# Tuning an antibody Fv against a bacterial 2-iminobutanoate/2-iminopropanoate deaminase

Target deaminase: MGNIIRKDTNNRMSQIVIHNDTMYLAGQVGSVETKDVSTQTSEVLNKIDNLLKNAGSDKTKILSAIIYLSNISDFNKMNKVWDNWLPENCAPARATIEAKLVLPKLLVEISIIATR

Starting Fv: VH: EVQLVQSGAEVKKPGESLKISCKGSGYIFWWYSIGWVRQMPGKGLEWMGLIYITDSDTEYSPSFQGQVTISADKSITTAYLQWSSLKASDTAMYYCARVYFSIGEFSISWGQGTLVTVSS VL: DIVMTQTPLSSPVTLGQPASISCRSSQSLYLPEFGDQLSWLQQRPGQPPRLLIYEASKRYSGVPDRFSGSGAGTDFTLKISRVEAEDVGVYYCMQSKENPKTFGGGTKVEIK

In silico complex, binder last:
């Protein structure tokens, strides 16, 4: 049984949990000061890039992604950003669903599992 | 580095109009909002309102609604605070601020301030 | 609007001694996953404000560890463990839970 490494941990959650080279990222959201889903998606993906790099990985090693949209009508706008961000031949297993996020101004949240 | 550079000090008479500016650099300007804060001489800080740069939507504190206009021009990465008719009670220091607010992250970047003096 | 009540109004302090500043909000500042949306700002004479503490207790980058924040919900405290000459200025609490953002009335810290 491999050890569990937790990064950026508070009393309730860690930003990254690593076990047996599998990385579990906390769901990432943008700033509440950012008004549109395309901009929030870009911000979220940039945060994911930074978390992966700081843990010895990158976006080519993403295994699974769950995308939560506060409004499913934003599906195409989110995907334009995602598709431009994603490297060739690196698409993860992905689901996209509509969900009420923790604050009304949050339009997108992305949960990532990756390998190192 | 996030930088907010404000226009210079102003000396005005009651009834005159005024538009002061706040130019942002070192970040993607239209991703965020710009707020304005008043500080009357010897007094505390008062939030006036903000503008969401992406769509130019504004939110004003109740005491400033209808008293000032907040606007922006994202092509030159600049936000504005504007009075159509100044009063002596508008004499104050005015700051712009960029607030960044997300899970586990928070920052405020402040402009240097613009002193506005309104006297007859 | 969330009302922020700050005490004391003035805190004259001997160099090297601690200072403590209290802030109370009219409603809880807690947001799920964002924590308590209470910040502490420092304004030195003739300067714009600067961020010291966010999320009630997190020190902003570059802020000396003699500054600490505590509290939750509606009651918050800023402490300066040993006041230095450069700490002279006015301190404000600020809530960012909802717009309009609101400030406490300020606490002037000065050397006696």
């Amino acid at each position: 049984m491999g050890n569990i490494i937790r990064k950026d941990t508070n009393n309730r959650m860690s930003q990254i949990v690593i076990h047996n080279d599998t990385m579990y990222l906390a769901g990432q959201v943008g700033s509440v000061e950012t008004k549109d889903v395309s901009t929030q998606t870009s911000e979220v993906l940039n945060k994911i890039d930074n978390l992966l790099k700081n843990a010895g990985s990158d976006k080519t090693k993403i295994l699974s992604a769950i995308i939560y949209l506060s409004n499913i009508s934003d599906f195409n706008k989110m995907n334009k950003v995602w598709d431009n961000w994603l490297p060739e031949n690196c698409a993860p297993a992905r689901a996209t669903i509509e969900a009420k996020l923790v604050l009304p101004k949050l339009l997108v949240e992305i949960s990532i599992i990756a390998t190192r | 580095e996030v930088q907010l550079v404000q226009s210079g000090a102003e000396v005005k008479k009651p009834g005159e109009s005024l538009k002061i500016s706040c130019k942002g650099s070192g970040y993607i300007f239209w991703w965020y909002s710009i707020g304005w804060v008043r500080q009357m001489p010897g007094k505390g800080l008062e939030w006036m309102g903000l503008i969401y740069i992406t769509d130019s939507d504004t939110e004003y504190s109740p005491s400033f609604q209808g008293q000032v206009t907040i606007s922006a021009d994202k092509s030159i990465t600049t936000a504005y605070l504007q009075w159509s008719s100044l009063k002596a009670s508008d004499t104050a220091m005015y700051y712009c601020a960029r607030v960044y607010f997300s899970i586990g992250e928070f920052s405020i970047s402040w402009g240097q301030g613009t002193l506005v003096t309104v006297s007859s | 609007d969330i009302v922020m009540t700050q005490t004391p109004l003035s805190s004259p302090v001997t160099l090297g001694q601690p200072a403590s500043i209290s802030c109370r909000s009219s409603q809880s500042l807690y947001l799920p996953e964002f924590g308590d949306q209470l910040s502490w700002l420092q304004q030195r004479p003739g300067q714009p404000p600067r961020l010291l503490i966010y999320e009630a207790s997190k020190r902003y980058s570059g802020v000396p560890d003699r500054f600490s924040g505590s509290g939750a919900g509606t009651d918050f405290t800023l402490k300066i463990s040993r006041v230095e000459a450069e700490d002279v200025g006015v301190y404000y609490c600020m809530q960012s839970k909802e717009n309009p953002k609101t400030f406490g009335g300020g606490t002037k810290v000065e050397i006696k």

The site centred on the target loop from Val29 to Asp36, flanked by a helix carrying Thr39, Ser42, Glu43 and Lys47, and by another loop carrying Leu103, Lys105 and Leu106. The heavy chain covered the central loop and helix, while the light chain reached the leucines.

Numbering is sequential along each chain, not by an antibody scheme. All structures and binding effects here were computed, and none was measured.

## 1. Heavy-chain T54S and I103R

The way I see it, T54S with I103R was a predicted gain for binding over the starting Fv. In CDR-H3, Ile103 had simply rested against target Val29. Arginine kept that contact and added a salt bridge to target Glu109 and a hydrogen bond to the Gly27 backbone, using both its greasy stem and its charged tip.

In CDR-H2, Ser54 traded threonine's contact with target Asp36 for one with Thr39 and a hydrogen bond to the Lys35 backbone, although heavy-chain Asp55 lost its salt bridge to that lysine. Neither change was isolated, and both went into the new parent.

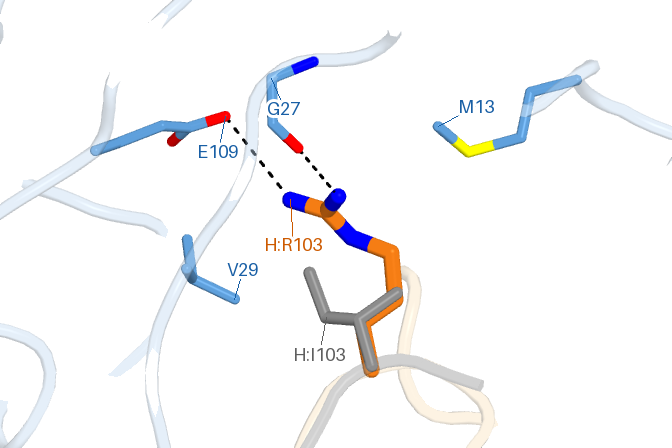
Heavy-chain I103R near target Gly27, Val29 and Glu109, with the old side chain gray, the new one orange and the target's residues blue. Throughout, dashed lines are the polar contacts of just the one model drawn; the description keeps to bonds found in a majority of the models.

## 2. Heavy-chain Y52Q and F101W

Applied to the parent, Y52Q with F101W strongly disfavored predicted binding. Heavy-chain Tyr52 had lain against target Glu33 and Lys35 and hydrogen-bonded to Lys105, while heavy-chain Phe101 had held target Ser31 and Val32 through its backbone. Losing one ring or enlarging the other may have spoiled the fit, but no reliable complex emerged to check. The parent stayed.

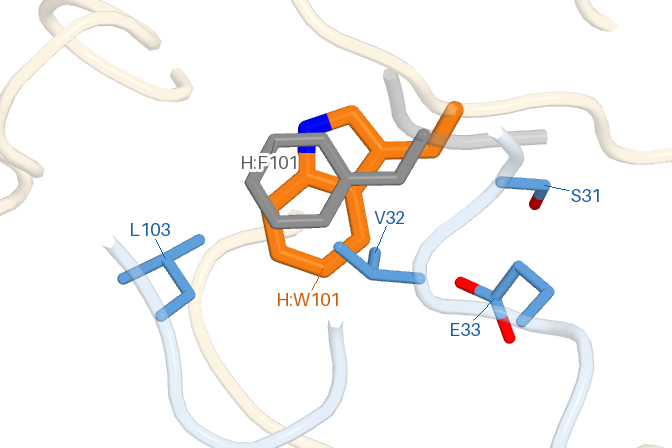
Heavy-chain F101W beside target Ser31, Val32, Glu33 and Leu103.

## 3. Heavy-chain Y100Q and R103Q

As for Y100Q with R103Q, the pair sharply weakened predicted affinity and was dropped. Heavy-chain Tyr100 had hydrogen-bonded to target Glu43 and Lys47, and heavy-chain Arg103 had paired with target Glu109. Glutamine supplies neither a ring nor a charge, a plausible cause, though this variant could not be placed with confidence.

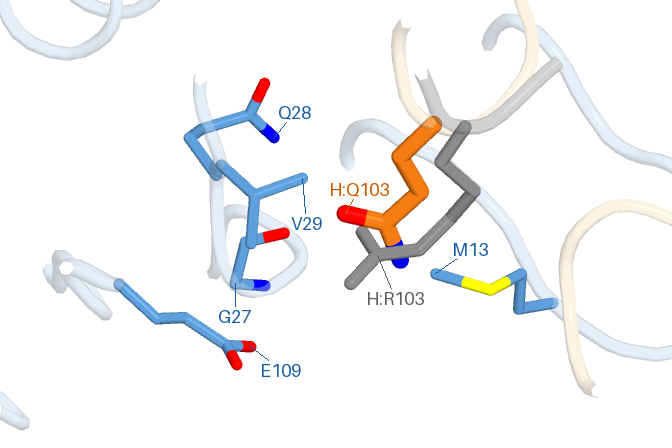
Heavy-chain R103Q with target Gly27, Val29 and Glu109.

## 4. Heavy-chain S54A

I read S54A as a loss for modelled binding. Alanine gave up the hydrogen bond to the target Lys35 backbone and only grazed Asp36 and Thr39. Heavy-chain Tyr52 also lost its bond to target Lys105. This suggested that the hydroxyl mattered beyond mere smallness, and serine stayed.

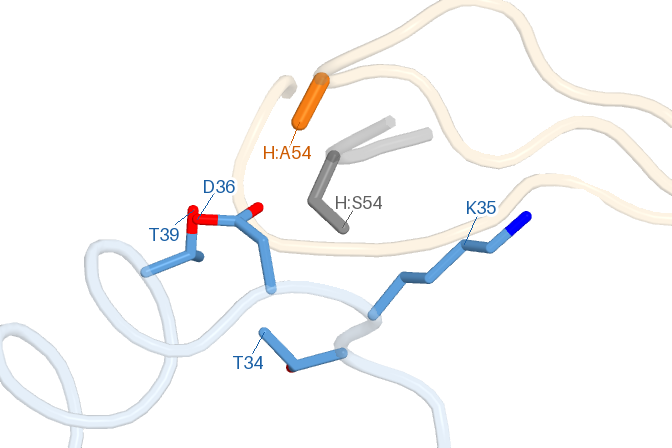
Heavy-chain S54A next to target Lys35, Asp36 and Thr39.

## 5. Heavy-chain Y32N and Y100R

Made on the parent, Y32N with Y100R disfavored computed binding. Heavy-chain position 32 hardly reached the target either way. Heavy-chain Arg100 replaced tyrosine's packing and hydrogen bonds with a salt bridge to target Glu43, but brought positive charge close to Lys47. A neutral hydroxyl probably suited that mixed pair better. Neither change was kept.

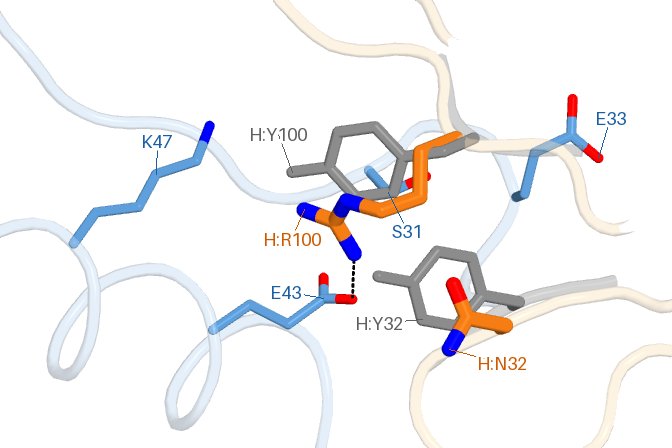
Heavy-chain Y100R and Y32N with target Ser31, Glu33, Glu43 and Lys47.

## 6. Heavy-chain F101N

A note on F101N: it improved predicted affinity and gave the new parent. Like phenylalanine, asparagine made backbone hydrogen bonds to target Ser31 and Val32 and sat against Val32, so the ring appeared dispensable. Elsewhere, light-chain Phe34 gained contact with target Val32 and heavy-chain Asp55 regained its salt bridge, while heavy-chain Ser33 and Tyr52 lost hydrogen bonds. These mixed shifts did not clearly explain the gain.

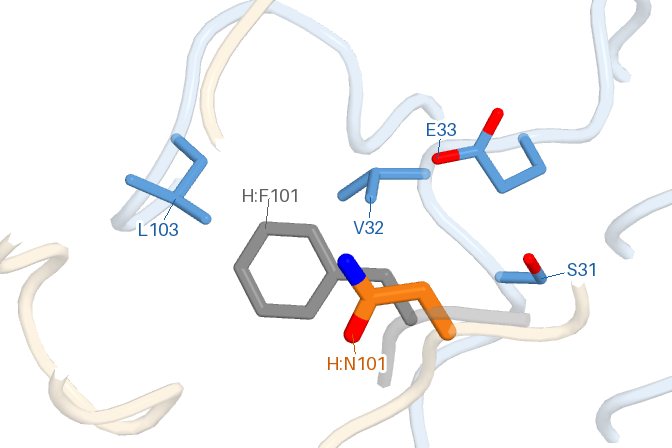
Heavy-chain F101N beside target Ser31, Val32, Glu33 and Leu103.

## 7. Heavy-chain Y100H

To my eye, Y100H was a predicted loss for binding. Tyrosine had leaned on target Ser31 and Glu43 and hydrogen-bonded to the latter. Histidine merely brushed Ser31, apparently too short to reach the helix. Heavy-chain Glu105 also lost its salt bridge to target Lys47. Tyrosine was retained.

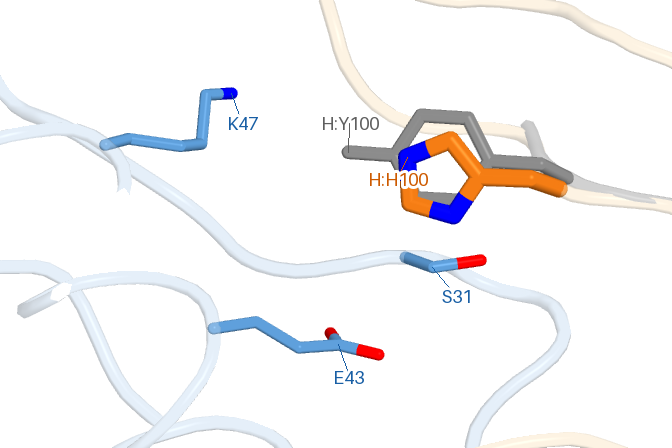
Heavy-chain Y100H near target Ser31, Glu43 and Lys47.

## 8. Heavy-chain Y52Q and light-chain F34K

Applied to the parent, Y52Q with F34K heavily disfavored modelled binding. Light-chain Phe34 had covered target Val32, Leu103 and Leu106, whereas lysine reached only Leu103, likely a poor match for a greasy patch. Heavy-chain Gln52 gained a hydrogen bond to the target Lys35 backbone but lost tyrosine's contact with Glu33. Either change could have been responsible, and both were discarded.

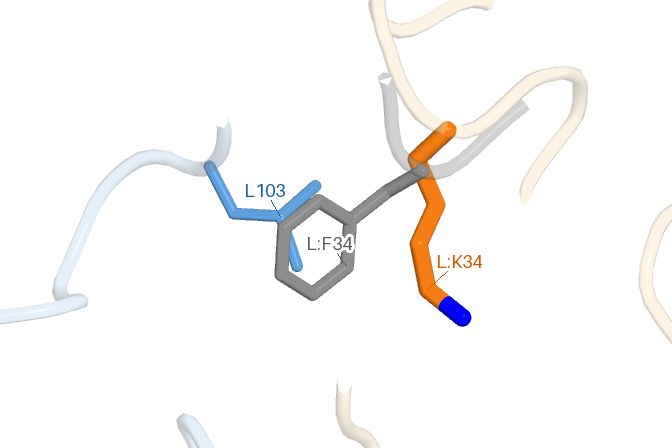
Light-chain F34K by target Leu103, with the old binder laid onto the new pose.

## 9. Light-chain E33M

Regarding E33M, it weakened expected affinity and was left out. Both glutamate and methionine at this CDR-L1 position touched target Val102, so the local contacts offered no explanation. Elsewhere, heavy-chain Asp55 lost its salt bridge to target Lys35.

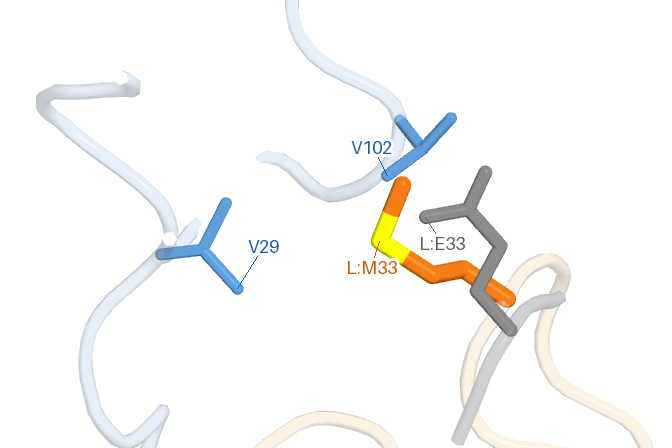
Light-chain E33M near target Val29 and Val102.

## 10. Heavy-chain D57W

As I see it, D57W was a computed loss for binding. Tryptophan still lay against target Lys35 but could not replace aspartate's salt bridge, and heavy-chain Tyr100 lost its packing against target Glu43. The added bulk may have unsettled the fit. The parent stood.

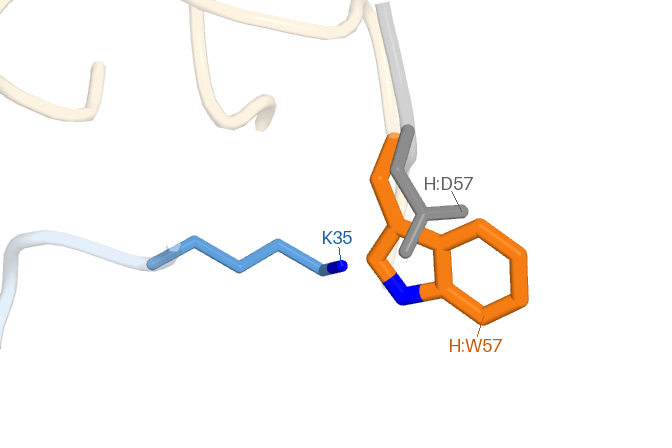
Heavy-chain D57W beside target Lys35.

## 11. Heavy-chain S102H and light-chain S96N

Added to the parent, S102H with S96N strongly disfavored predicted binding. Heavy-chain Ser102 had hydrogen-bonded to target Lys47 and the backbone of Val29 and Gly30. Histidine instead pressed against target Gly30, Ser31 and Glu43, bonding to the Ser31 backbone, and heavy-chain Tyr100 lost its hold on the target. That looked like crowding, although light-chain Asn96, which just skimmed target Glu33, was not tested alone. Neither was carried forward.

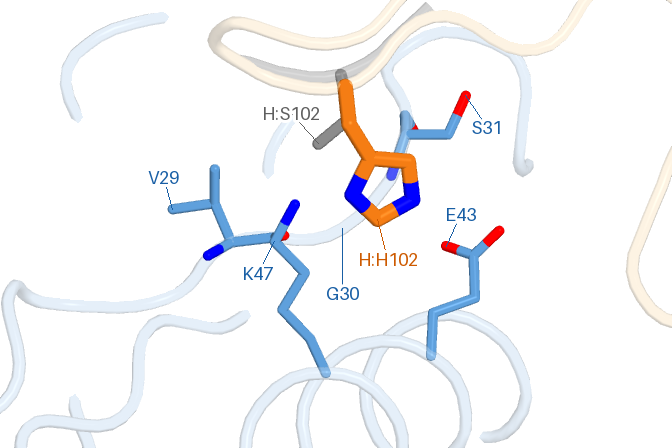
Heavy-chain S102H among target Val29, Gly30, Ser31, Glu43 and Lys47.

## 12. Heavy-chain S33R and S102I

On S33R with S102I: predicted affinity fell steeply, and the parent stayed. Heavy-chain Ser33 had only grazed target Glu33, while isoleucine removed the hydrogen-bonding hydroxyl of heavy-chain Ser102. Either larger side chain may have been hard to accommodate, but there was no trustworthy pose to inspect.

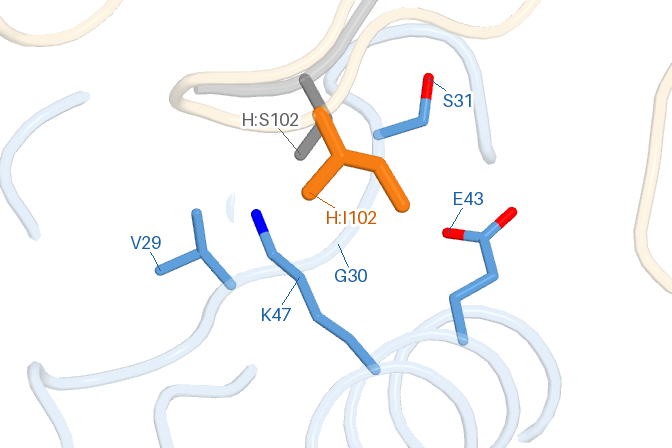
Heavy-chain S102I among target Val29, Gly30, Ser31, Glu43 and Lys47.

## 13. Heavy-chain W31Y and D57S

I count W31Y with D57S as a predicted gain for binding. In CDR-H1, Trp31 had stretched along the target helix from Thr39 to Asn46. Tyrosine let go of Asn46 but added hydrogen bonds to the side chain and backbone of target Ser42, and its own backbone bonded to Thr34.

Heavy-chain Ser57 scarcely met target Lys35, which lost its salt bridges to both heavy-chain aspartates. Meanwhile, heavy-chain Ser33 and Ser54 regained hydrogen bonds to target Glu33 and the Lys35 backbone, respectively. The new bonds may have outweighed the lost charge pairs. Both changes entered the parent.

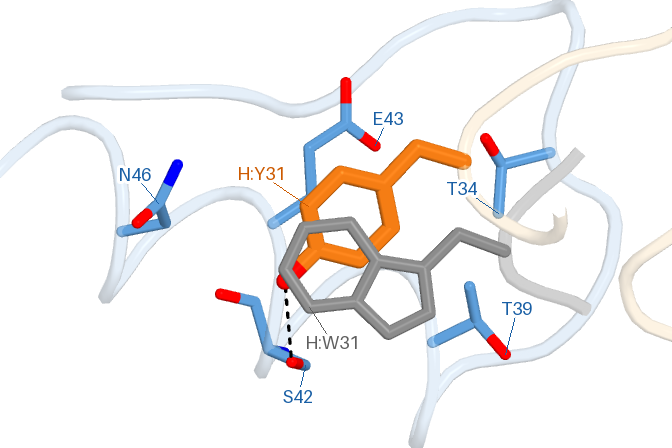
Heavy-chain W31Y with target Thr34, Thr39, Ser42, Glu43 and Asn46.

## 14. Heavy-chain Y31W and V99I

Applied to that parent, Y31W with V99I was about neutral for computed binding. Tryptophan lost the hydrogen bonds to target Ser42 but reached Asn46, and heavy-chain Ile99 touched target Glu33 as valine had. Either ring may serve, or the two changes may have offset each other. The parent was kept.

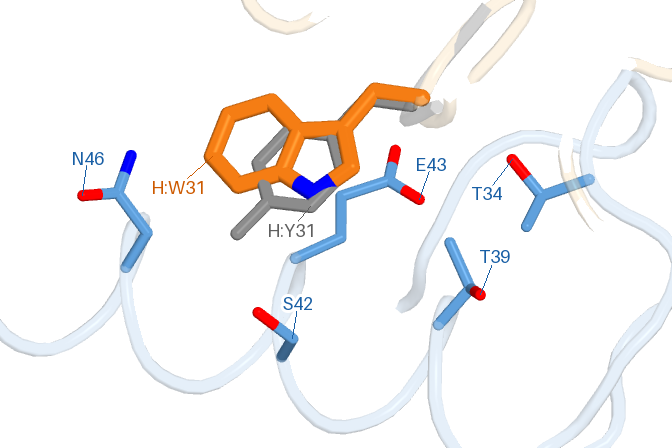
Heavy-chain Y31W with target Thr34, Thr39, Ser42, Glu43 and Asn46.

## 15. Heavy-chain N101T and R103N

As for N101T with R103N, the pair greatly weakened predicted affinity and was not adopted. Heavy-chain Thr101 preserved the backbone bonds and added a hydrogen bond to target Glu33. Heavy-chain Asn103 lost arginine's links to target Gly27 and Glu109 and hardly reached Val29, making it the likelier, though unproven, cause.

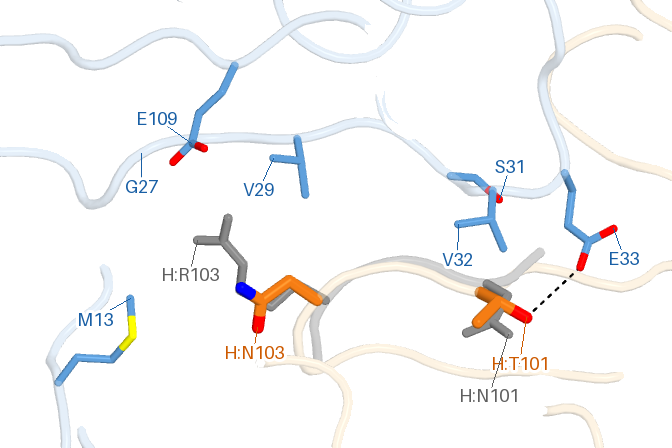
Heavy-chain N101T and R103N with target Gly27, Val29, Val32, Glu33 and Glu109.

## The best design and what the target wants

Variant 13 came out best, with a confidently modelled interface and far better predicted binding than the start. It carried heavy-chain W31Y, T54S, D57S, F101N and I103R.

Final Fv: VH: EVQLVQSGAEVKKPGESLKISCKGSGYIFWYYSIGWVRQMPGKGLEWMGLIYISDSSTEYSPSFQGQVTISADKSITTAYLQWSSLKASDTAMYYCARVYNSRGEFSISWGQGTLVTVSS VL: DIVMTQTPLSSPVTLGQPASISCRSSQSLYLPEFGDQLSWLQQRPGQPPRLLIYEASKRYSGVPDRFSGSGAGTDFTLKISRVEAEDVGVYYCMQSKENPKTFGGGTKVEIK

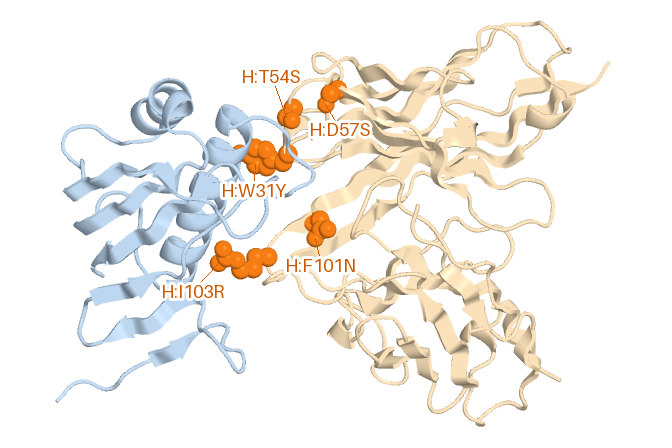
The whole final complex, with the target pale blue, the binder pale orange and side chains that differ from the start as orange spheres.

The predictions favored an interface built around CDR-H3. That meant heavy-chain Tyr100 reaching target Glu43 and Lys47, a small hydroxyl at heavy-chain 102 against the target loop backbone, and a long cation at heavy-chain 103 reaching target Glu109. Heavy-chain 101 hydrogen-bonded through its backbone and did better as asparagine than as phenylalanine.

Around that core, they favored an aromatic ring at heavy-chain 31 along the helix, serine at heavy-chain 54 and glutamate at light-chain 33. Paired changes also supported keeping heavy-chain Tyr52, and light-chain Phe34 on the hydrophobic patch. Salt bridges to target Lys35 appeared optional.

The things to avoid, on these predictions, were bulk at heavy-chain 57 or 102, short neutral residues at heavy-chain 103, replacing heavy-chain Tyr100, and charge on the hydrophobic patch, though several of those warnings rested only on paired changes.